# A nanobody against a YbaB/EbfC family protein

The target was a YbaB/EbfC family DNA-binding protein from Mycolicibacterium.

Target sequence: MDGVYDYPGHEVEEVADDGFGAIDGEGEPEDEEQIPVVQVINPPGTVTVTAYLNGSVAQVELDPKVTMLTEAQLADEIRFVAGVAAKRATAVVHVGTVNMLVEQGMDFREARDFVGTNMPFATPEQAGEADRALIARHSER

Starting nanobody, numbered sequentially along the chain: QVQLVETGGGLVQPGGSLRLSCTASGFTFRNSIMTWYRQAPGKQRELVAVIIIFFDATNYTDSVRGRFTISRDNTKNMVYLQMNSLKPEDTAVYYCNVFNTDSWGQGTQVTVSS

In silico complex, binder last:
Amino acid sequence: MDGVYDYPGHEVEEVADDGFGAIDGEGEPEDEEQIPVVQVINPPGTVTVTAYLNGSVAQVELDPKVTMLTEAQLADEIRFVAGVAAKRATAVVHVGTVNMLVEQGMDFREARDFVGTNMPFATPEQAGEADRALIARHSER
Amino acid sequence: QVQLVETGGGLVQPGGSLRLSCTASGFTFRNSIMTWYRQAPGKQRELVAVIIIFFDATNYTDSVRGRFTISRDNTKNMVYLQMNSLKPEDTAVYYCNVFNTDSWGQGTQVTVSS
């Protein structure tokens, strides 16, 4: 878990459709670019949010057991999980950007400060805090 | 050697639109962070928009958010600034820059006359 939020020198994967062979042989090509995502599931497994790397929600999936929640509780849980997903997703971009700048010779602290000041990204520390808060929300007291 | 050329400035009326272009060379474009700054007479140069080319991730200063859009063309190594709903306070010389370099072009003048 801690290793996910370090600065490991990895890049976001993109999946292209160029491996599908004759996809472009048809009139409307299926050359849709694959967009990297992050998926967060709450501890009960009842709410799953998939977020794009800019933090916006791509998909929300609900397990039928969410009917044990009131409407207000469900709305709050979805909002909470989506917030965690956004922080984890943008933290990937934060780490990737800092690593890219350091590889070009920039000082690590300068790179980290630039990204933190100028981009709407969660830091790795903030994403870790969000993960822990999600767990604590479901194992309170 | 980093080289930056800004084009597309001009004189427009309030509410009008302009599209600025930045041609960039001398660095690995895909791995760069590109920015637009502006400077009005007697004022400090201020950040307007930023794009992390690799991730296509953008941000804007609050005064232009929702009116300006930064974008890139990886094929041409170009960055654009689409400016809509222009206001007199947007009048300035606009510069593009590669973050973590001290290389600046001559800029392009945008004048929004009231």

All structures and binding changes described here were computed predictions, not experimental observations.

## CDR2 and the surface around target Met119

Step 1 made three replacements in the starting nanobody, the first template: I52L, N59Y and F99Y. Ile52 had touched the target's Thr97, Met119 and Phe121, and Phe99 its Leu101, Met106 and Phe114. Asn59 had hydrogen-bonded to the backbone of target Asn118 and rested against Met119 and Pro120. The variant's predicted affinity sank far below the template's. No reliable pose emerged, and no single replacement could be blamed.

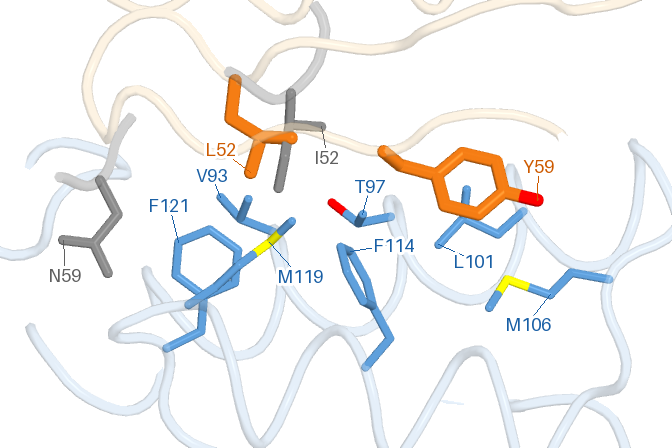
I52L and N59Y with target Thr97, Met119 and Phe121; close-ups show old side chains in gray, new ones in orange and target residues in blue. Here and below, any dashes link polar atoms that lie close in one sampled model; the discussion ignores those that don't recur across predictions.

Step 2 tried F54W, at a CDR2 residue that only grazed target Met100. This binder was expected to bind less avidly than the template. Trp54 settled against Met100, but the binder's Phe55 lost contact with target Gly96. The larger ring may have gained its contact at its neighbor's expense.

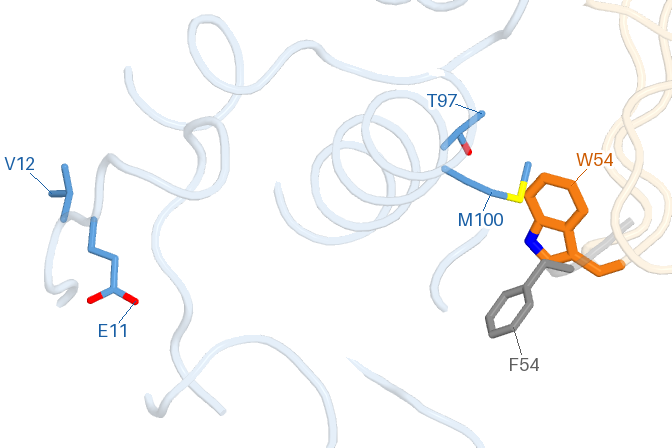
F54W with target Thr97 and Met100.

Step 3 tested N59F alone, removing the amide that bonded to the backbone of target Asn118. Under N59F, predicted affinity went down sharply. The complex could not be modelled with confidence. A phenyl ring cannot supply that hydrogen bond, and its bulk may have fitted poorly beside target Met119 and Pro120.

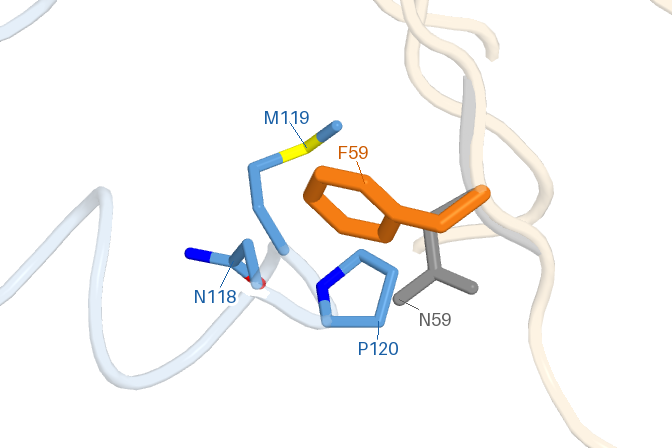
N59F, overlaid on the template's pose, with target Asn118, Met119 and Pro120.

Step 4 paired V50L with F55L. Val50 had touched target Met119, while Phe55 lay against the target's Leu53, Val93 and Gly96. Predicted target engagement was greatly reduced relative to the template, and the binder found no dependable placement. Both replacements were hydrophobic, so shape may have mattered: leucine could have crowded position 50 or underfilled position 55.

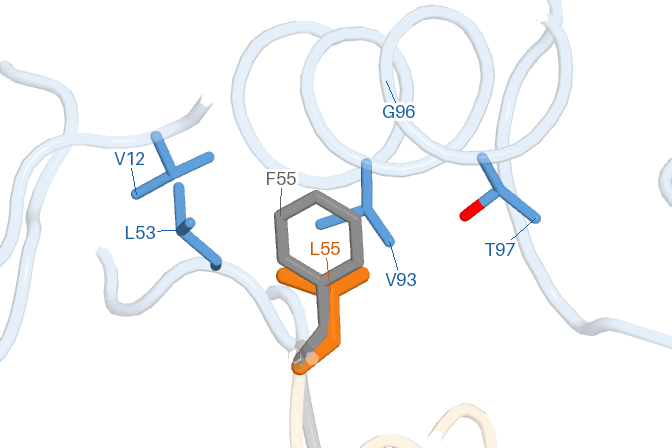
F55L, overlaid on the template's pose, with target Leu53, Val93 and Gly96.

Step 5 combined F55Y, at the ring facing target Leu53, Val93 and Gly96, with N59F, at the hydrogen bond to target Asn118. Against the template, the variant lost heavily on predicted affinity, and its pose was uncertain. N59F had done as much alone, so the effect of the tyrosine hydroxyl remained unknown.

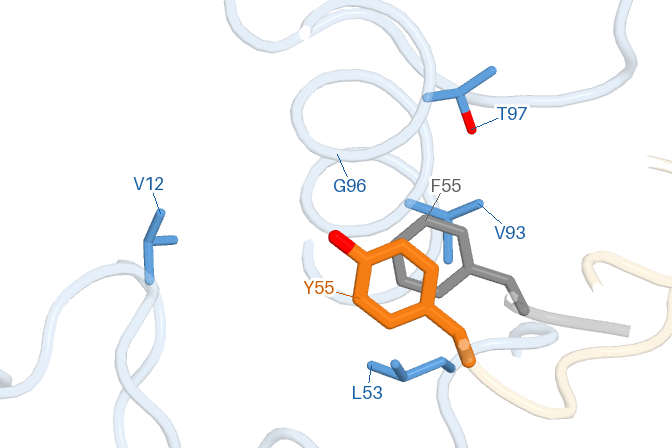
F55Y with target Leu53, Val93, Gly96 and Thr97.

## CDR1, CDR3 and the surface around target Leu101

Step 6 introduced N31L, F99L and N100F. In CDR1, Asn31 had touched target Met100 and made a backbone hydrogen bond with Gln104. In CDR3, Phe99 had met the target's Leu101, Met106 and Phe114, and Asn100 its Met106. Modelled affinity fell far below the template's, with no trustworthy pose. Trading two polar side chains for hydrophobic ones might have hurt, but this could not be separated from the change at 99.

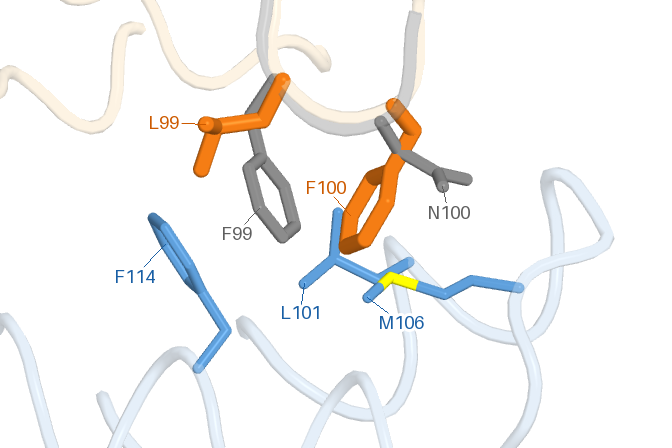
N100F and F99L, overlaid on the template's pose, with target Leu101, Met106 and Phe114.

Step 7 changed only CDR3, with F99V and N100L, at two residues that shared target Met106 as a partner. This binder was predicted to bind much less avidly than the template, and no convincing complex formed. Short, branched valine may not have reached the surface that Phe99 covered, although Leu100 could also have contributed.

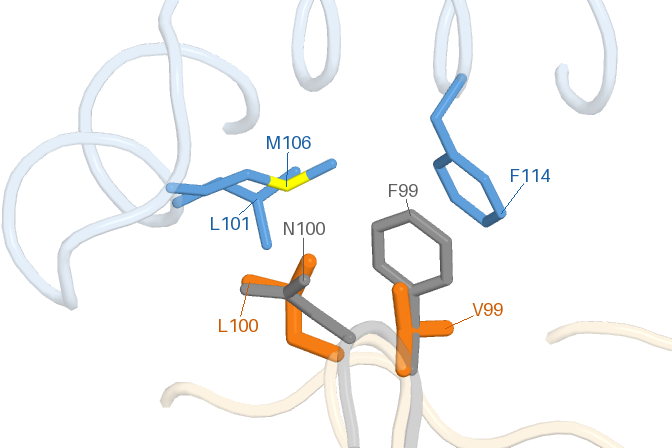
F99V and N100L, overlaid on the template's pose, with target Leu101, Met106 and Phe114.

Step 8 spanned all three loops with N31F, N59D and F99I. The old residues had engaged the target around Met100, Asn118 and Phe114, respectively. Under these replacements, computed affinity dropped steeply and the pose was unresolved. Aspartate resembles asparagine in size but cannot donate a side-chain hydrogen bond to a backbone carbonyl, one possible cause among several.

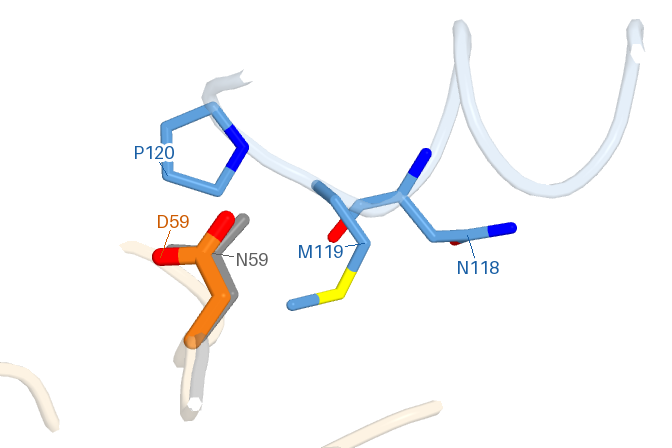
N59D, overlaid on the template's pose, with target Asn118, Met119 and Pro120.

Step 9 joined I33T with N100I. Ile33 had rested on the target's Leu101 and Phe114, and Asn100 on its Met106. Modelled engagement was reduced relative to the template. The binder shifted: Thr33 now met target Met100, Ile100 held no stable contact, and Phe99 slipped off target Leu101. A hydroxyl at 33 plausibly suited the hydrophobic patch poorly, though neither replacement was tested alone.

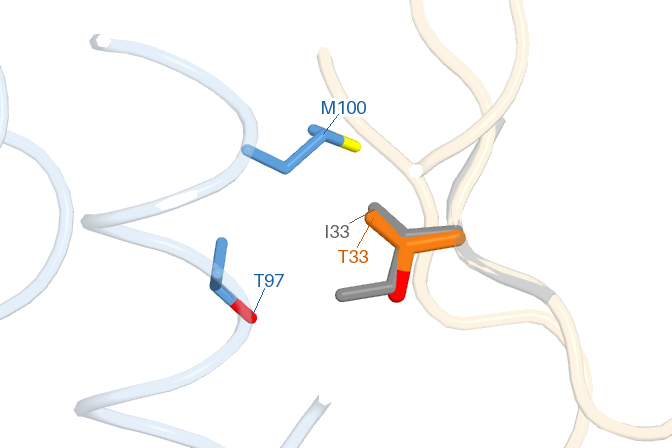
I33T with target Thr97 and Met100, the old binder overlaid on the new pose.

## Binder positions 55 and 99

Step 10 applied F55Q, T58V and N100L. Phe55 had covered the target's Leu53, Val93 and Gly96, Thr58 had only brushed its Met119 and Pro120, and Asn100 had touched its Met106. Against the template, the variant lost by a wide margin on predicted affinity. Without a credible pose, the cause was unclear, though a polar amide facing hydrophobic residues was a reasonable suspect.

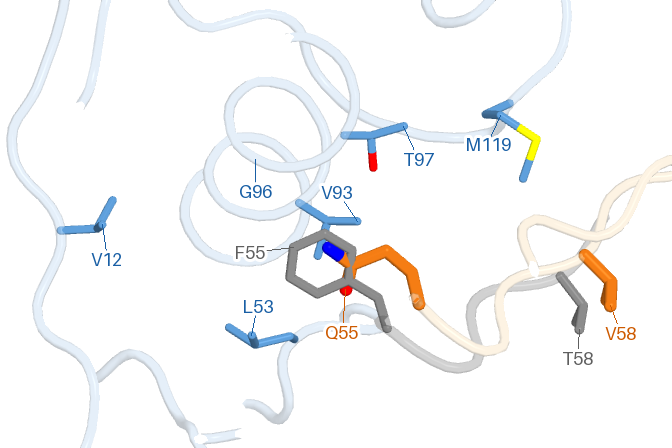
F55Q and T58V with target Leu53, Val93, Gly96 and Met119.

Step 11 isolated F99L, at the ring touching target Leu101, Met106 and Phe114. The variant's predicted affinity sank far below the template's, and the binder could not be placed reliably. Hydrophobicity alone was evidently insufficient here, and leucine's branched shape or limited reach may have been the problem. This replacement could by itself have accounted for step 6.

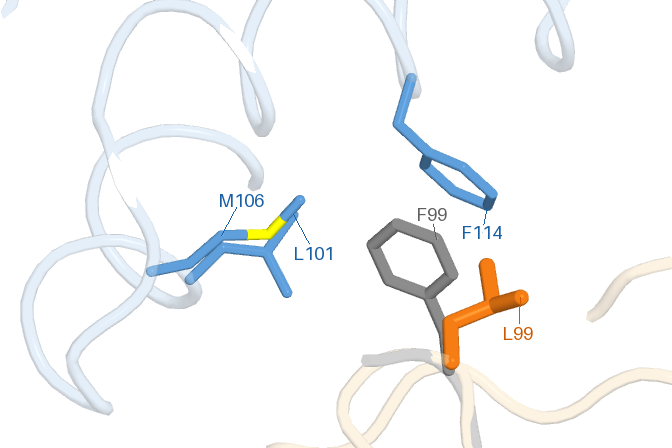
F99L, overlaid on the template's pose, with target Leu101, Met106 and Phe114.

Step 12 isolated F55Q, at the ring beside target Leu53, Val93 and Gly96. The binder was expected to bind far less avidly than the template, and no well-defined pose appeared. Glycine has no side chain, so a flat ring can lie close to the helix there, a fit that flexible, polar glutamine probably could not reproduce. This replacement was enough to explain step 10.

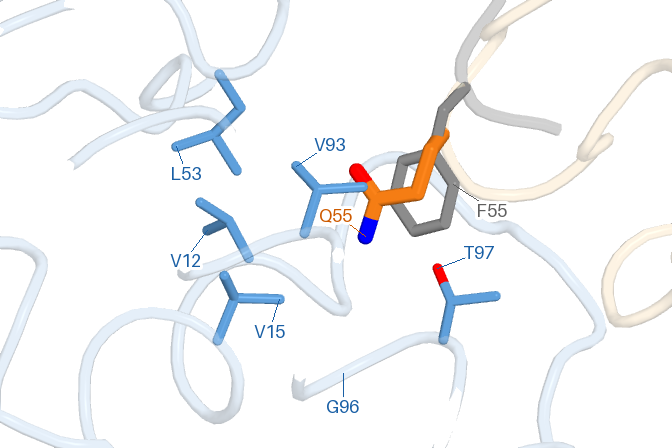
F55Q with target Leu53, Val93, Gly96 and Thr97.

Step 13 made the single replacement F99K, again at the residue facing target Leu101, Met106 and Phe114. Under F99K, predicted affinity went up, and the variant became the template. Lys99 kept Met106 and Phe114 but gave up Leu101. Elsewhere, the binder's Ile33 gained target Thr97, and its Phe54 and Phe55 settled onto target Met100, which Asn31 left.

Lysine's long, unbranched stem can lie along a hydrophobic surface while its charged tip stays in water. That may have offered reach that leucine lacked and let the other loops adjust. No salt bridge appeared, and the contacts only partly explained the gain.

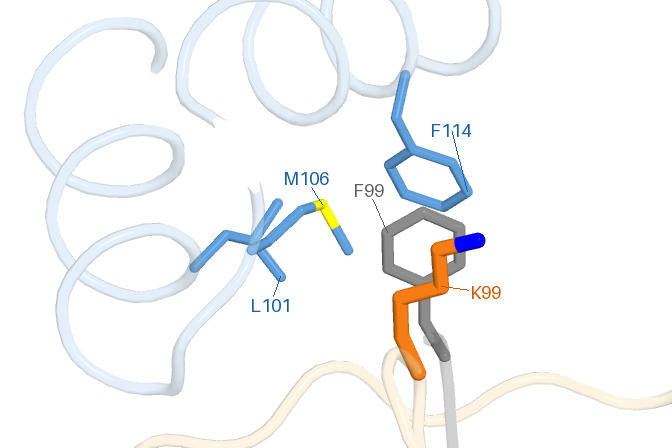
F99K with target Leu101, Met106 and Phe114.

## CDR1 and CDR2 along the target helix

Step 14 added N31R and I33V to the Lys99 template. Asn31 had retained just its backbone hydrogen bond with target Gln104, while Ile33 touched the target's Thr97, Leu101 and Phe114. Predicted engagement improved relative to the template, and both replacements were carried forward.

Arg31 kept the hydrogen bond, leaned on target Met100 and formed a salt bridge with target Glu103. Val33 released Thr97 but held Leu101 and Phe114, and the binder's Lys99 now reached Leu101 too. Arginine's length and charge seemed well matched to this helix, and valine, unlike threonine, kept position 33 nonpolar. Their separate contributions were unknown.

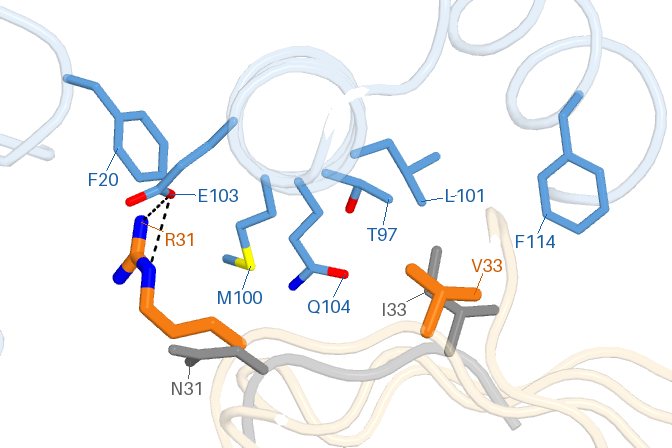
I33V and N31R with target Met100, Leu101, Glu103, Gln104 and Phe114.

Step 15 brought I52L, A57I and T58A into that template. Ile52 had touched the target's Thr97, Met119 and Phe121, Ala57 only its Phe121, and Thr58 had skimmed its Met119. Against the template, the variant won on predicted affinity, and all three replacements were kept.

Leu52 had the same partners as before, and Ala58 remained marginal. Ile57 held target Phe121 and extended to Asn54 and Val93. The binder's Asn59 lost some packing against target Asn118 but preserved its hydrogen bond. Isoleucine plausibly filled space that alanine had left empty, although no variant isolated it. The tolerance of Leu52 here also hinted that N59Y or F99Y had caused the loss in step 1.

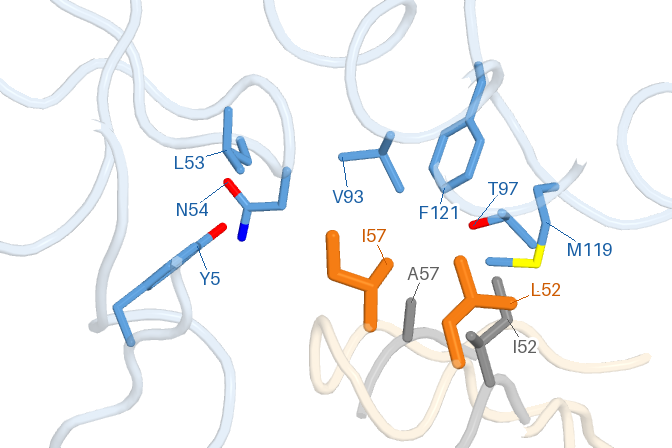
I52L and A57I with target Asn54, Val93, Thr97, Met119 and Phe121.

## The assembled interface

The best design came from step 15 and carried N31R, I33V, I52L, A57I, T58A and F99K. It was predicted to bind far better than the starting nanobody, with a confidently modelled interface.

Final sequence: QVQLVETGGGLVQPGGSLRLSCTASGFTFRRSVMTWYRQAPGKQRELVAVILIFFDIANYTDSVRGRFTISRDNTKNMVYLQMNSLKPEDTAVYYCNVKNTDSWGQGTQVTVSS

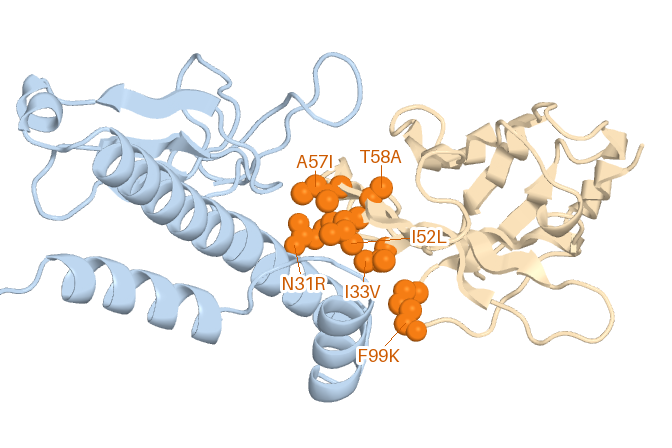
The whole final complex, with the target in pale blue, the binder in pale orange and side chains that differ from the start as orange spheres.

The predictions favored a hydrophobic center on the binder: Phe55 against target Leu53, Val93, Gly96 and Met100, with Phe54 also on Met100. Aliphatic side chains at 50, 52 and 57 covered the target's Met119 and Phe121 between them, and Val33 met its Leu101 and Phe114. Around this center they favored side chains with polar ends: Arg31 for target Glu103, Asn59 for the Asn118 backbone, and unbranched Lys99 across Leu101, Met106 and Phe114. The retained Asn100 ended up hydrogen-bonded to the backbone of target Gln104.

The clearest replacements to avoid, each predicted to weaken binding alone, were glutamine at 55, phenylalanine at 59, leucine at 99 and, less severely, tryptophan at 54. Threonine at 33 and hydrophobic residues at 31 or 100 were disfavored only in combinations. Overall, the predictions favored hydrophobic side chains fitted to the available space, with the surrounding hydrogen bonds preserved.